Interviewer: What surface does this antibody Fv cover on its target, L antigen family member 3 from Cercopithecidae?
Target sequence: MRDADADAGGGADGGAGTLSVPFPTPLEAEIAHGSLVPDAEPHQRVVGKDLTVSGRILAIRWKAEDCRLLRISVINFLDHLSLVVRTMQRFGPPVSR
Starting Fv: VH: QVQLVQSGGGLVKPGGSLRLSCAASGFTFSRYPMSWIRQAPGKGLEWVSDINPAGTKIEYADFVKGRLTISRDNVKNSMYLHMNSLRVEDTAVYYCARINFQLNVWGQGTLVTVSA VL: EIVMTQSPGTLSLSPGETATLSCRASQMDPLGVSAWYQQRRGQAPRLLIYGESYRHTDTPDRFRGSGSGTDFILTISRLEPEDFAVYYCQYITTSSMTFGQGTKLEIK

Co-folded model of the target and the binder:
């Protein structure tokens, strides 16, 4: 599993953050996206989080009015990304070559 | 709503065969690994098998010894457990479950009784 | 093979009390992930806690998971009548998916 590129944002004023996570294959990126997107629609949120997949890249965008909530959301996401990486070896698709 | 609905259990003699079915709805089935877990009457949970999203990486518990076979059909959004050479000790409620980090969605369970 | 050992086997408490359930893995796996499940009588299990301490959707905040390495703890504060059930831990690794034998939480 490749290391993630992080573009640290997160200020109090219109704080924003992005993260781009490369995977070995587009299928692995799609599976990670599915594991990290909640099943149900979110209710009211003070932290916006948007996950998209393009090819092998999972991209995350944050937007928040409160920097503490932004920081919590980023840390929480990174912990869950770690769970994806730790479990991908068992449950991910087989990788050719 | 995310749901797993099971079918296919019943009573069978030792040495017999059954196929258990698990139908998924409310989520993109083909993106999730799946698992079978069993529970003998009055006993704890015992992992049986899991299968990756593509159906190409499969793991079995040691007690299976080639008698039980997991498969999935991503077109029909269904997973199966093909059970052969059944023994009395295979009597249990069999659960299917979706894996998202852990077993986060469970089917209702299907009773398999192996009795002479 | 990793063996998961839960203690106690049975825990008898009254509503309003705090339950502490323990689970130990026989081997450490650096990629291992722990979980806790609740099974009420006559029902399928449901996920409560994953990744040591994260609550699954709809898990009340009185359920708290903790632990590291090979030792995992489930704490249930302010016990409600519906919390009297059997609890299973699980340790998921690249080579193992084993459950503990269960802890029965029963009303005193």
């Amino acid at each position: 599993m490749r290391d993630a590129d992080a573009d640290a944002g997160g200020g109090a004023d219109g704080g924003a953050g992005t993260l781009s996570v490369p995977f070995p294959t587009p299928l692995e990126a799609e599976i990670a996206h599915g594991s990290l997107v909640p099943d149900a629609e979110p209710h009211q949120r003070v932290v916006g989080k948007d996950l998209t997949v393009s090819g092998r890249i999972l991209a995350i965008r944050w937007k928040a009015e409160d920097c503490r909530l932004l920081r919590i959301s980023v840390i929480n996401f990174l912990d869950h990304l770690s769970l994806v990486v730790r479990t991908m070896q068992r449950f991910g698709p087989p990788v050719s070559r | 709503q995310v749901q797993l609905v099971q079918s296919g259990g019943g009573l069978v003699k030792p040495g017999g065969s059954l196929r258990l079915s698990c139908a998924a709805s409310g989520f993109t089935f083909s993106r999730y690994p799946m698992s079978w877990i069993r529970q003998a009457p009055g006993k704890g949970l015992e992992w049986v098998s899991d299968i990756n999203p593509a159906g190409t990486k499969i793991e079995y518990a040691d007690f299976v010894k080639g008698r039980l076979t997991i498969s999935r059909d991503n077109v029909k959004n269904s997973m199966y457990l093909h059970m052969n050479s059944l023994r009395v000790e295979d009597t249990a409620v069999y659960y299917c479950a979706r894996i998202n980090f852990q077993l986060n969605v469970w089917g209702q369970g299907t009773l398999v009784t192996v009795s002479a | 093979e990793i063996v998961m050992t839960q203690s106690p086997g049975t825990l008898s408490l009254s509503p309003g009390e705090t339950a502490t359930l323990s689970c130990r893995a026989s081997q450490m796996d650096p990629l291992g992930v722990s979980a806790w499940y609740q099974q009420r009588r006559g029902q399928a299990p449901r996920l409560l806690i994953y990744g040591e301490s994260y609550r699954h959707t709809d898990t009340p905040d009185r359920f708290r998971g903790s632990g590291s390495g090979t030792d995992f703890i489930l704490t249930i504060s302010r016990l409600e009548p519906e919390d009297f059930a059997v609890y299973y831990c699980q340790y998921i690794t690249t080579s193992s998916m084993t459950f503990g034998q269960g802890t029965k939480l029963e009303i005193k």

Designer: It spans two helical stretches, around E30 to S35 and D79 to F91, plus loop residues such as D39 and P94. Binder residues carry HC or LC for heavy or light chain, numbered sequentially along each; unprefixed residues are the target's. All structures and binding effects here are computed, with no experimental measurements behind them.

Interviewer: What happens with LC L31R and LC Y50S?

Designer: The pair is computed to be strongly unfavorable. Originally LC L31 rests against R86, while LC Y50 hydrogen-bonds to H80 and contacts L83. The variant has no reliable pose, so charge repulsion and the missing ring are only possible explanations.

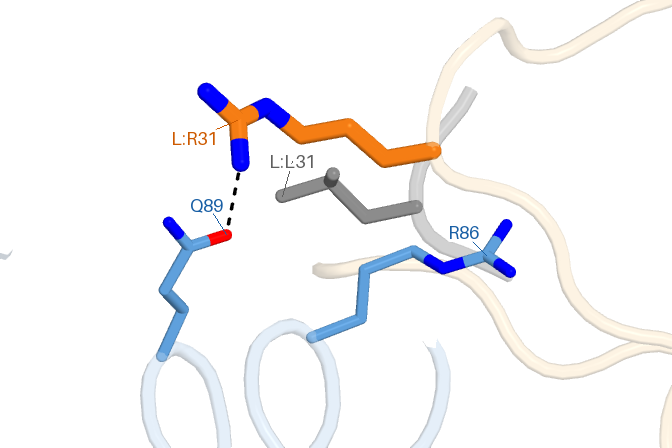
LC L31R near R86 and Q89, with the old side chain gray, the new one orange and target residues blue. Only one of the repeated predictions is pictured each time, with dashes for its possible hydrogen bonds; only those that persist from model to model count as bonds in the text.

Interviewer: And LC V33L?

Designer: It is computed to be unfavorable. Leucine keeps valine's contacts with R86 and T87 and adds L83, but heavy-chain contacts with I31, G34 and D39 disappear. The extra bulk may shift the Fv.

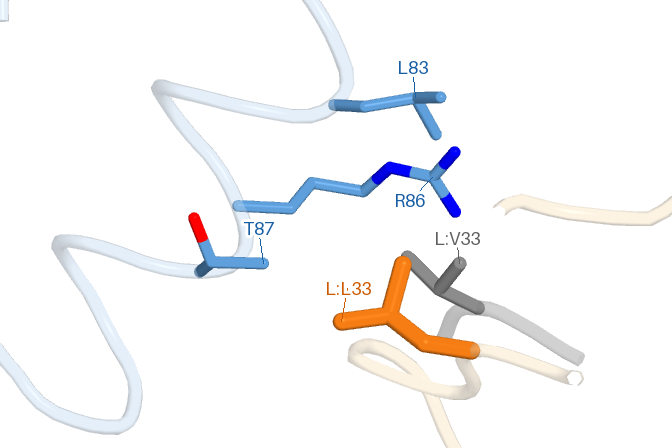
LC V33L beside L83, R86 and T87.

Interviewer: How about HC R98I with LC Y54D?

Designer: That comes out strongly unfavorable in the computation. It removes the groups that form a salt bridge to D39 and a hydrogen bond to D79, and may set acid against acid. No dependable pose emerges to clarify the cause.

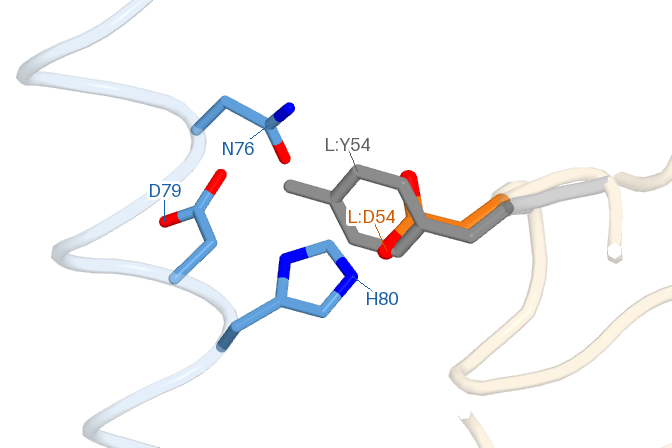
LC Y54D, laid onto the earlier design's pose, with N76, D79 and H80.

Interviewer: What about HC I99K with LC T94V?

Designer: The computed effect is very unfavorable. In the baseline, HC I99 lies against F91, and LC T94 touches Q89 and bonds to R90 through its backbone. Lysine may suit that aromatic neighbor poorly, but the variant's placement is too uncertain to tell.

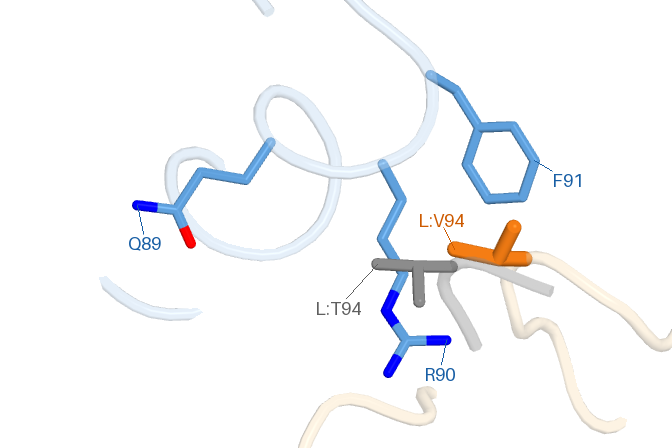
LC T94V near Q89, R90 and F91.

Interviewer: What do HC T56Y and HC F101H do?

Designer: Together they are computed to be favorable, and both enter the baseline. Where threonine touched P94, tyrosine reaches P93, V95 and S96 and hydrogen-bonds to the P93 backbone. Histidine keeps only L83 from phenylalanine's contacts with S35, H80, L83 and V84. Better loop coverage could explain the gain, though neither mutation is isolated.

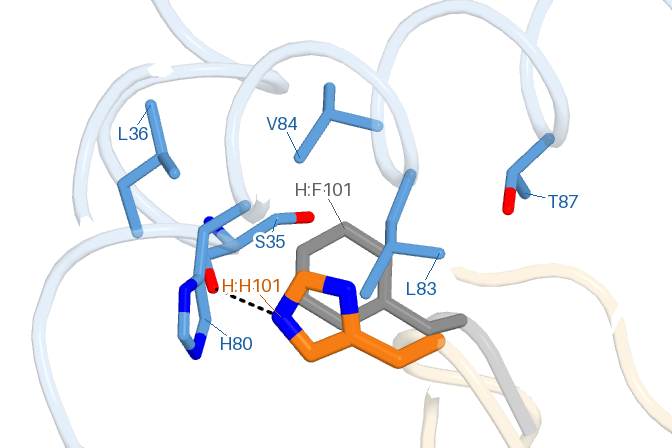
HC F101H amid S35, L36, H80, L83, V84 and T87.

Interviewer: And HC N52M with LC T93E?

Designer: These are computed to be markedly unfavorable. Methionine still touches F91 but loses asparagine's hydrogen bond to its backbone, while LC E93 retains the backbone bond to R90. The lost bond is a plausible cause, although the glutamate may contribute.

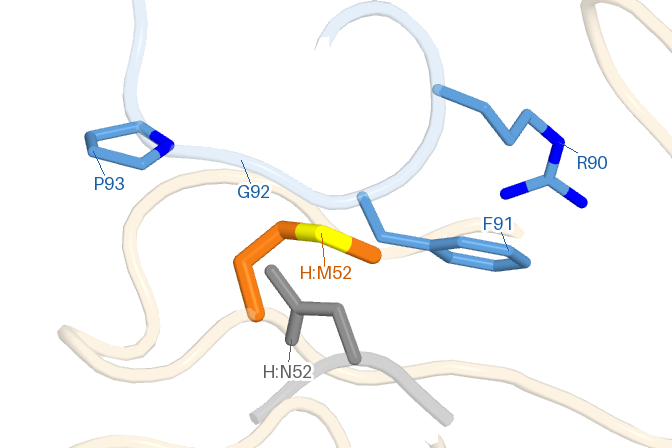
HC N52M beside R90, F91, G92 and P93.

Interviewer: How does HC A54I fare?

Designer: It is computed to be unfavorable. Isoleucine adds P94 to alanine's V95 contact, but HC Y56 loses V95 and S96, suggesting that the neighbors compete for room.

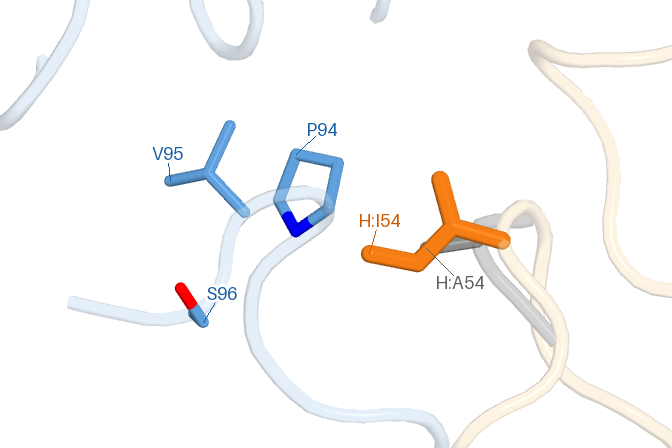
HC A54I next to P94, V95 and S96.

Interviewer: What about LC I92E?

Designer: This mutation is computed to be favorable and joins the baseline. Isoleucine only grazes R90, whereas glutamate lies against it and forms a salt bridge. With HC D50, the arginine now has two acidic partners, which probably outweighs the contacts lost from HC N100 and LC M97.

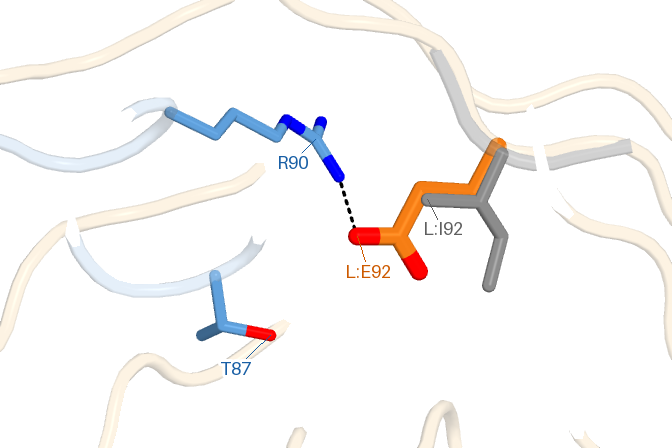
LC I92E with T87 and R90.

Interviewer: And HC R31L with LC L31D?

Designer: The computed result is unfavorable. The heavy-chain leucine keeps the I31 contact but gives up the salt bridge to E30. The aspartate gains a backbone hydrogen bond to R86, which leucine hardly reached. Losing the charge pair may be the cost, but the effects are entangled.

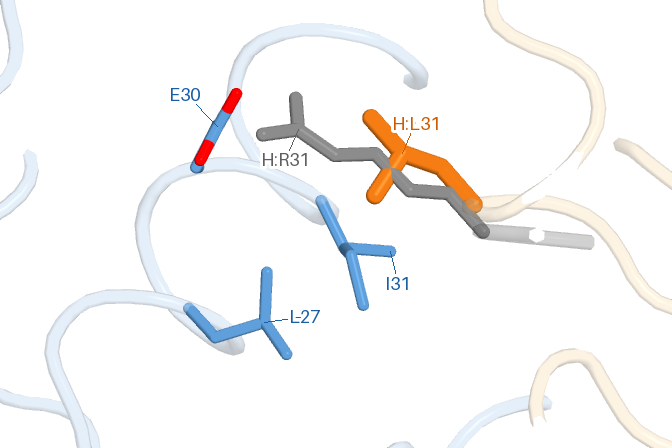
HC R31L near L27, E30 and I31.

Interviewer: What does LC Y50W do?

Designer: It is computed to be strongly unfavorable. Tryptophan still sits against H80 and L83 but loses tyrosine's hydrogen bond to H80. A larger ring apparently cannot stand in for the hydroxyl.

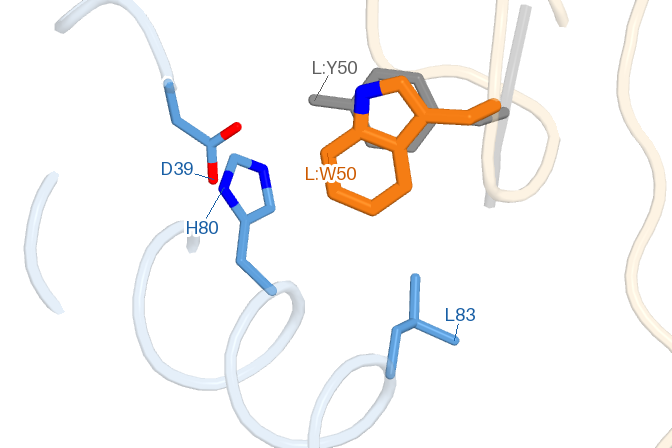
LC Y50W with D39, H80 and L83.

Interviewer: How about HC P53I with HC N100K?

Designer: They are computed to be about neutral, so the baseline stays. Isoleucine touches I31 instead of proline's P94. Lysine trades asparagine's hydrogen bond to S35 for bonds to the G34 and V37 backbones and a salt bridge to D39. HC H101 loses the bond it now makes to D39, so gains and losses may cancel.

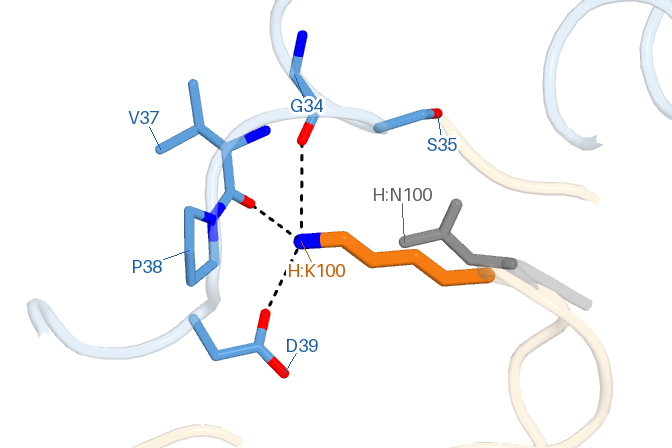
HC N100K alongside G34, S35, V37, P38 and D39.

Interviewer: And LC Y54F?

Designer: Its computed effect is essentially neutral, and tyrosine stays. The ring remains against D79 and H80 without the hydrogen bond to D79, so this hydroxyl seems dispensable.

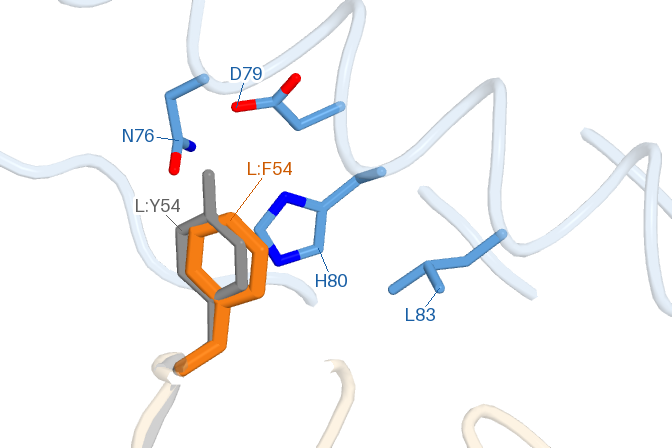
LC Y54F near N76, D79, H80 and L83.

Interviewer: What happens with LC Y50R?

Designer: That is computed to be highly unfavorable. Arginine hydrogen-bonds to H80 but loses the ring's close fit against H80 and L83, and LC Y54 lets go of D79. Taken with the tryptophan, this suggests the position needs both ring and hydrogen bond.

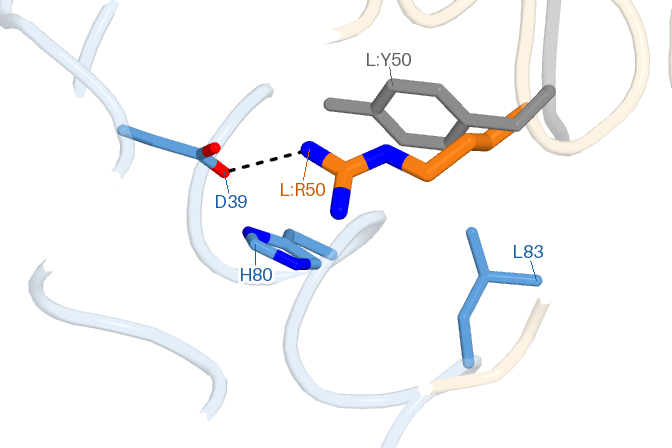
LC Y50R with D39, H80 and L83.

Interviewer: What about HC I99F with LC S95T?

Designer: The computation finds little change, and neither is kept. Phenylalanine preserves the F91 contact and adds T87, while threonine, like serine, only brushes R90. HC position 99 appears to tolerate a larger hydrophobic group.

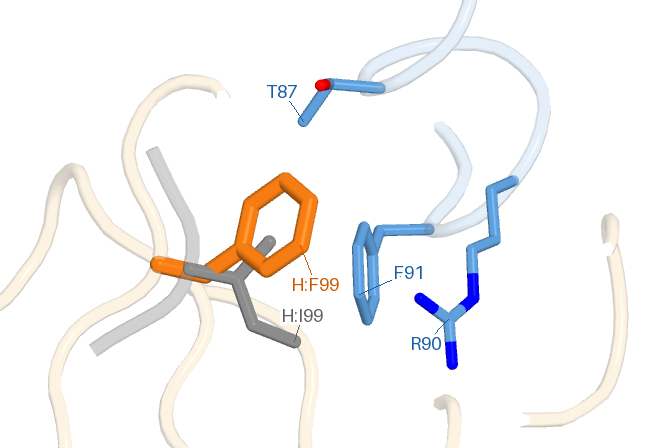
HC I99F beside T87, R90 and F91.

Interviewer: And HC Y56V with LC L31I?

Designer: This variant is computed to be strongly unfavorable. Valine makes no lasting target contact, giving up tyrosine's hold on P93 and S96, even as isoleucine engages R86 more closely than leucine. That points to the tyrosine's reach, without isolating it.

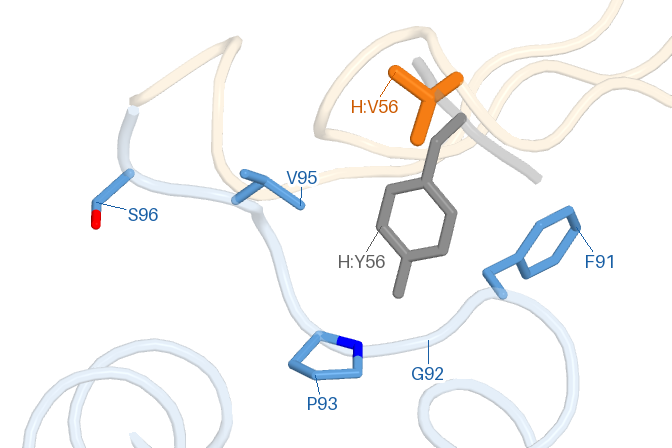
HC Y56V with F91, G92, P93, V95 and S96.

Interviewer: How do HC N100K and LC Y50W fare together?

Designer: Very unfavorably, as computed. Lysine again swaps the S35 hydrogen bond for links to V37 and D39, while tryptophan keeps its packing but lacks the H80 bond. Since LC Y50W alone also fares badly, it probably drives the loss.

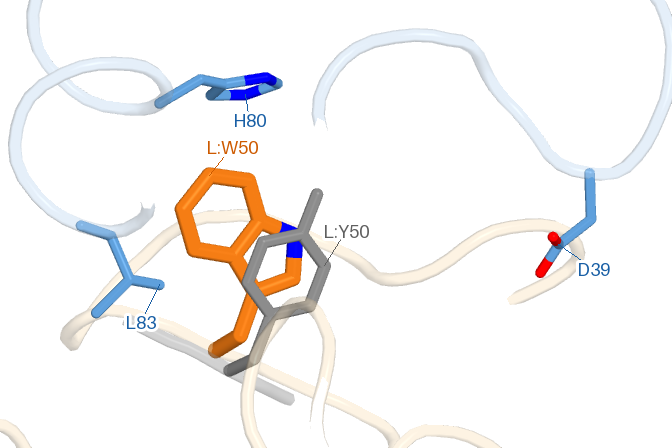
LC Y50W near D39, H80 and L83 in the variant that includes HC N100K.

Interviewer: Which design comes out best overall?

Designer: The one carrying HC T56Y, HC F101H and LC I92E. It is computed to be far more favorable than the start, with a confidently modelled interface.
Final Fv: VH: QVQLVQSGGGLVKPGGSLRLSCAASGFTFSRYPMSWIRQAPGKGLEWVSDINPAGYKIEYADFVKGRLTISRDNVKNSMYLHMNSLRVEDTAVYYCARINHQLNVWGQGTLVTVSA VL: EIVMTQSPGTLSLSPGETATLSCRASQMDPLGVSAWYQQRRGQAPRLLIYGESYRHTDTPDRFRGSGSGTDFILTISRLEPEDFAVYYCQYETTSSMTFGQGTKLEIK

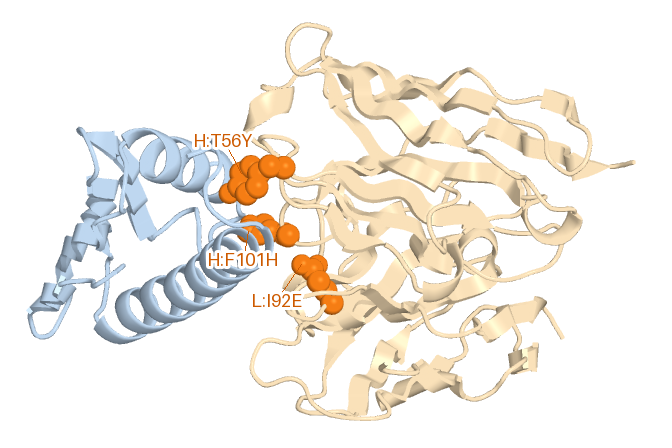
The whole final complex, with the target pale blue, the binder pale orange and side chains that differ from the start as orange spheres.

Interviewer: So what does this target want from a binder?

Designer: The predictions favor acids at HC 50 and LC 92 around R90, a hydrophobic residue at HC 99 against F91, and tyrosine at LC 50 against H80 and L83. LC 54 does about equally well with either tyrosine or phenylalanine over D79 and H80.

Paired mutations give less certain support for tyrosine at HC 56 along the P93 loop, asparagine at HC 52 for the F91 backbone, and arginine at HC 31 opposite E30. Histidine at HC 101 fits by D39, H80 and L83, though its own contribution is unknown.

The predictions disfavor replacing LC Y50 or enlarging LC V33 and HC A54, where added local contact comes with losses elsewhere.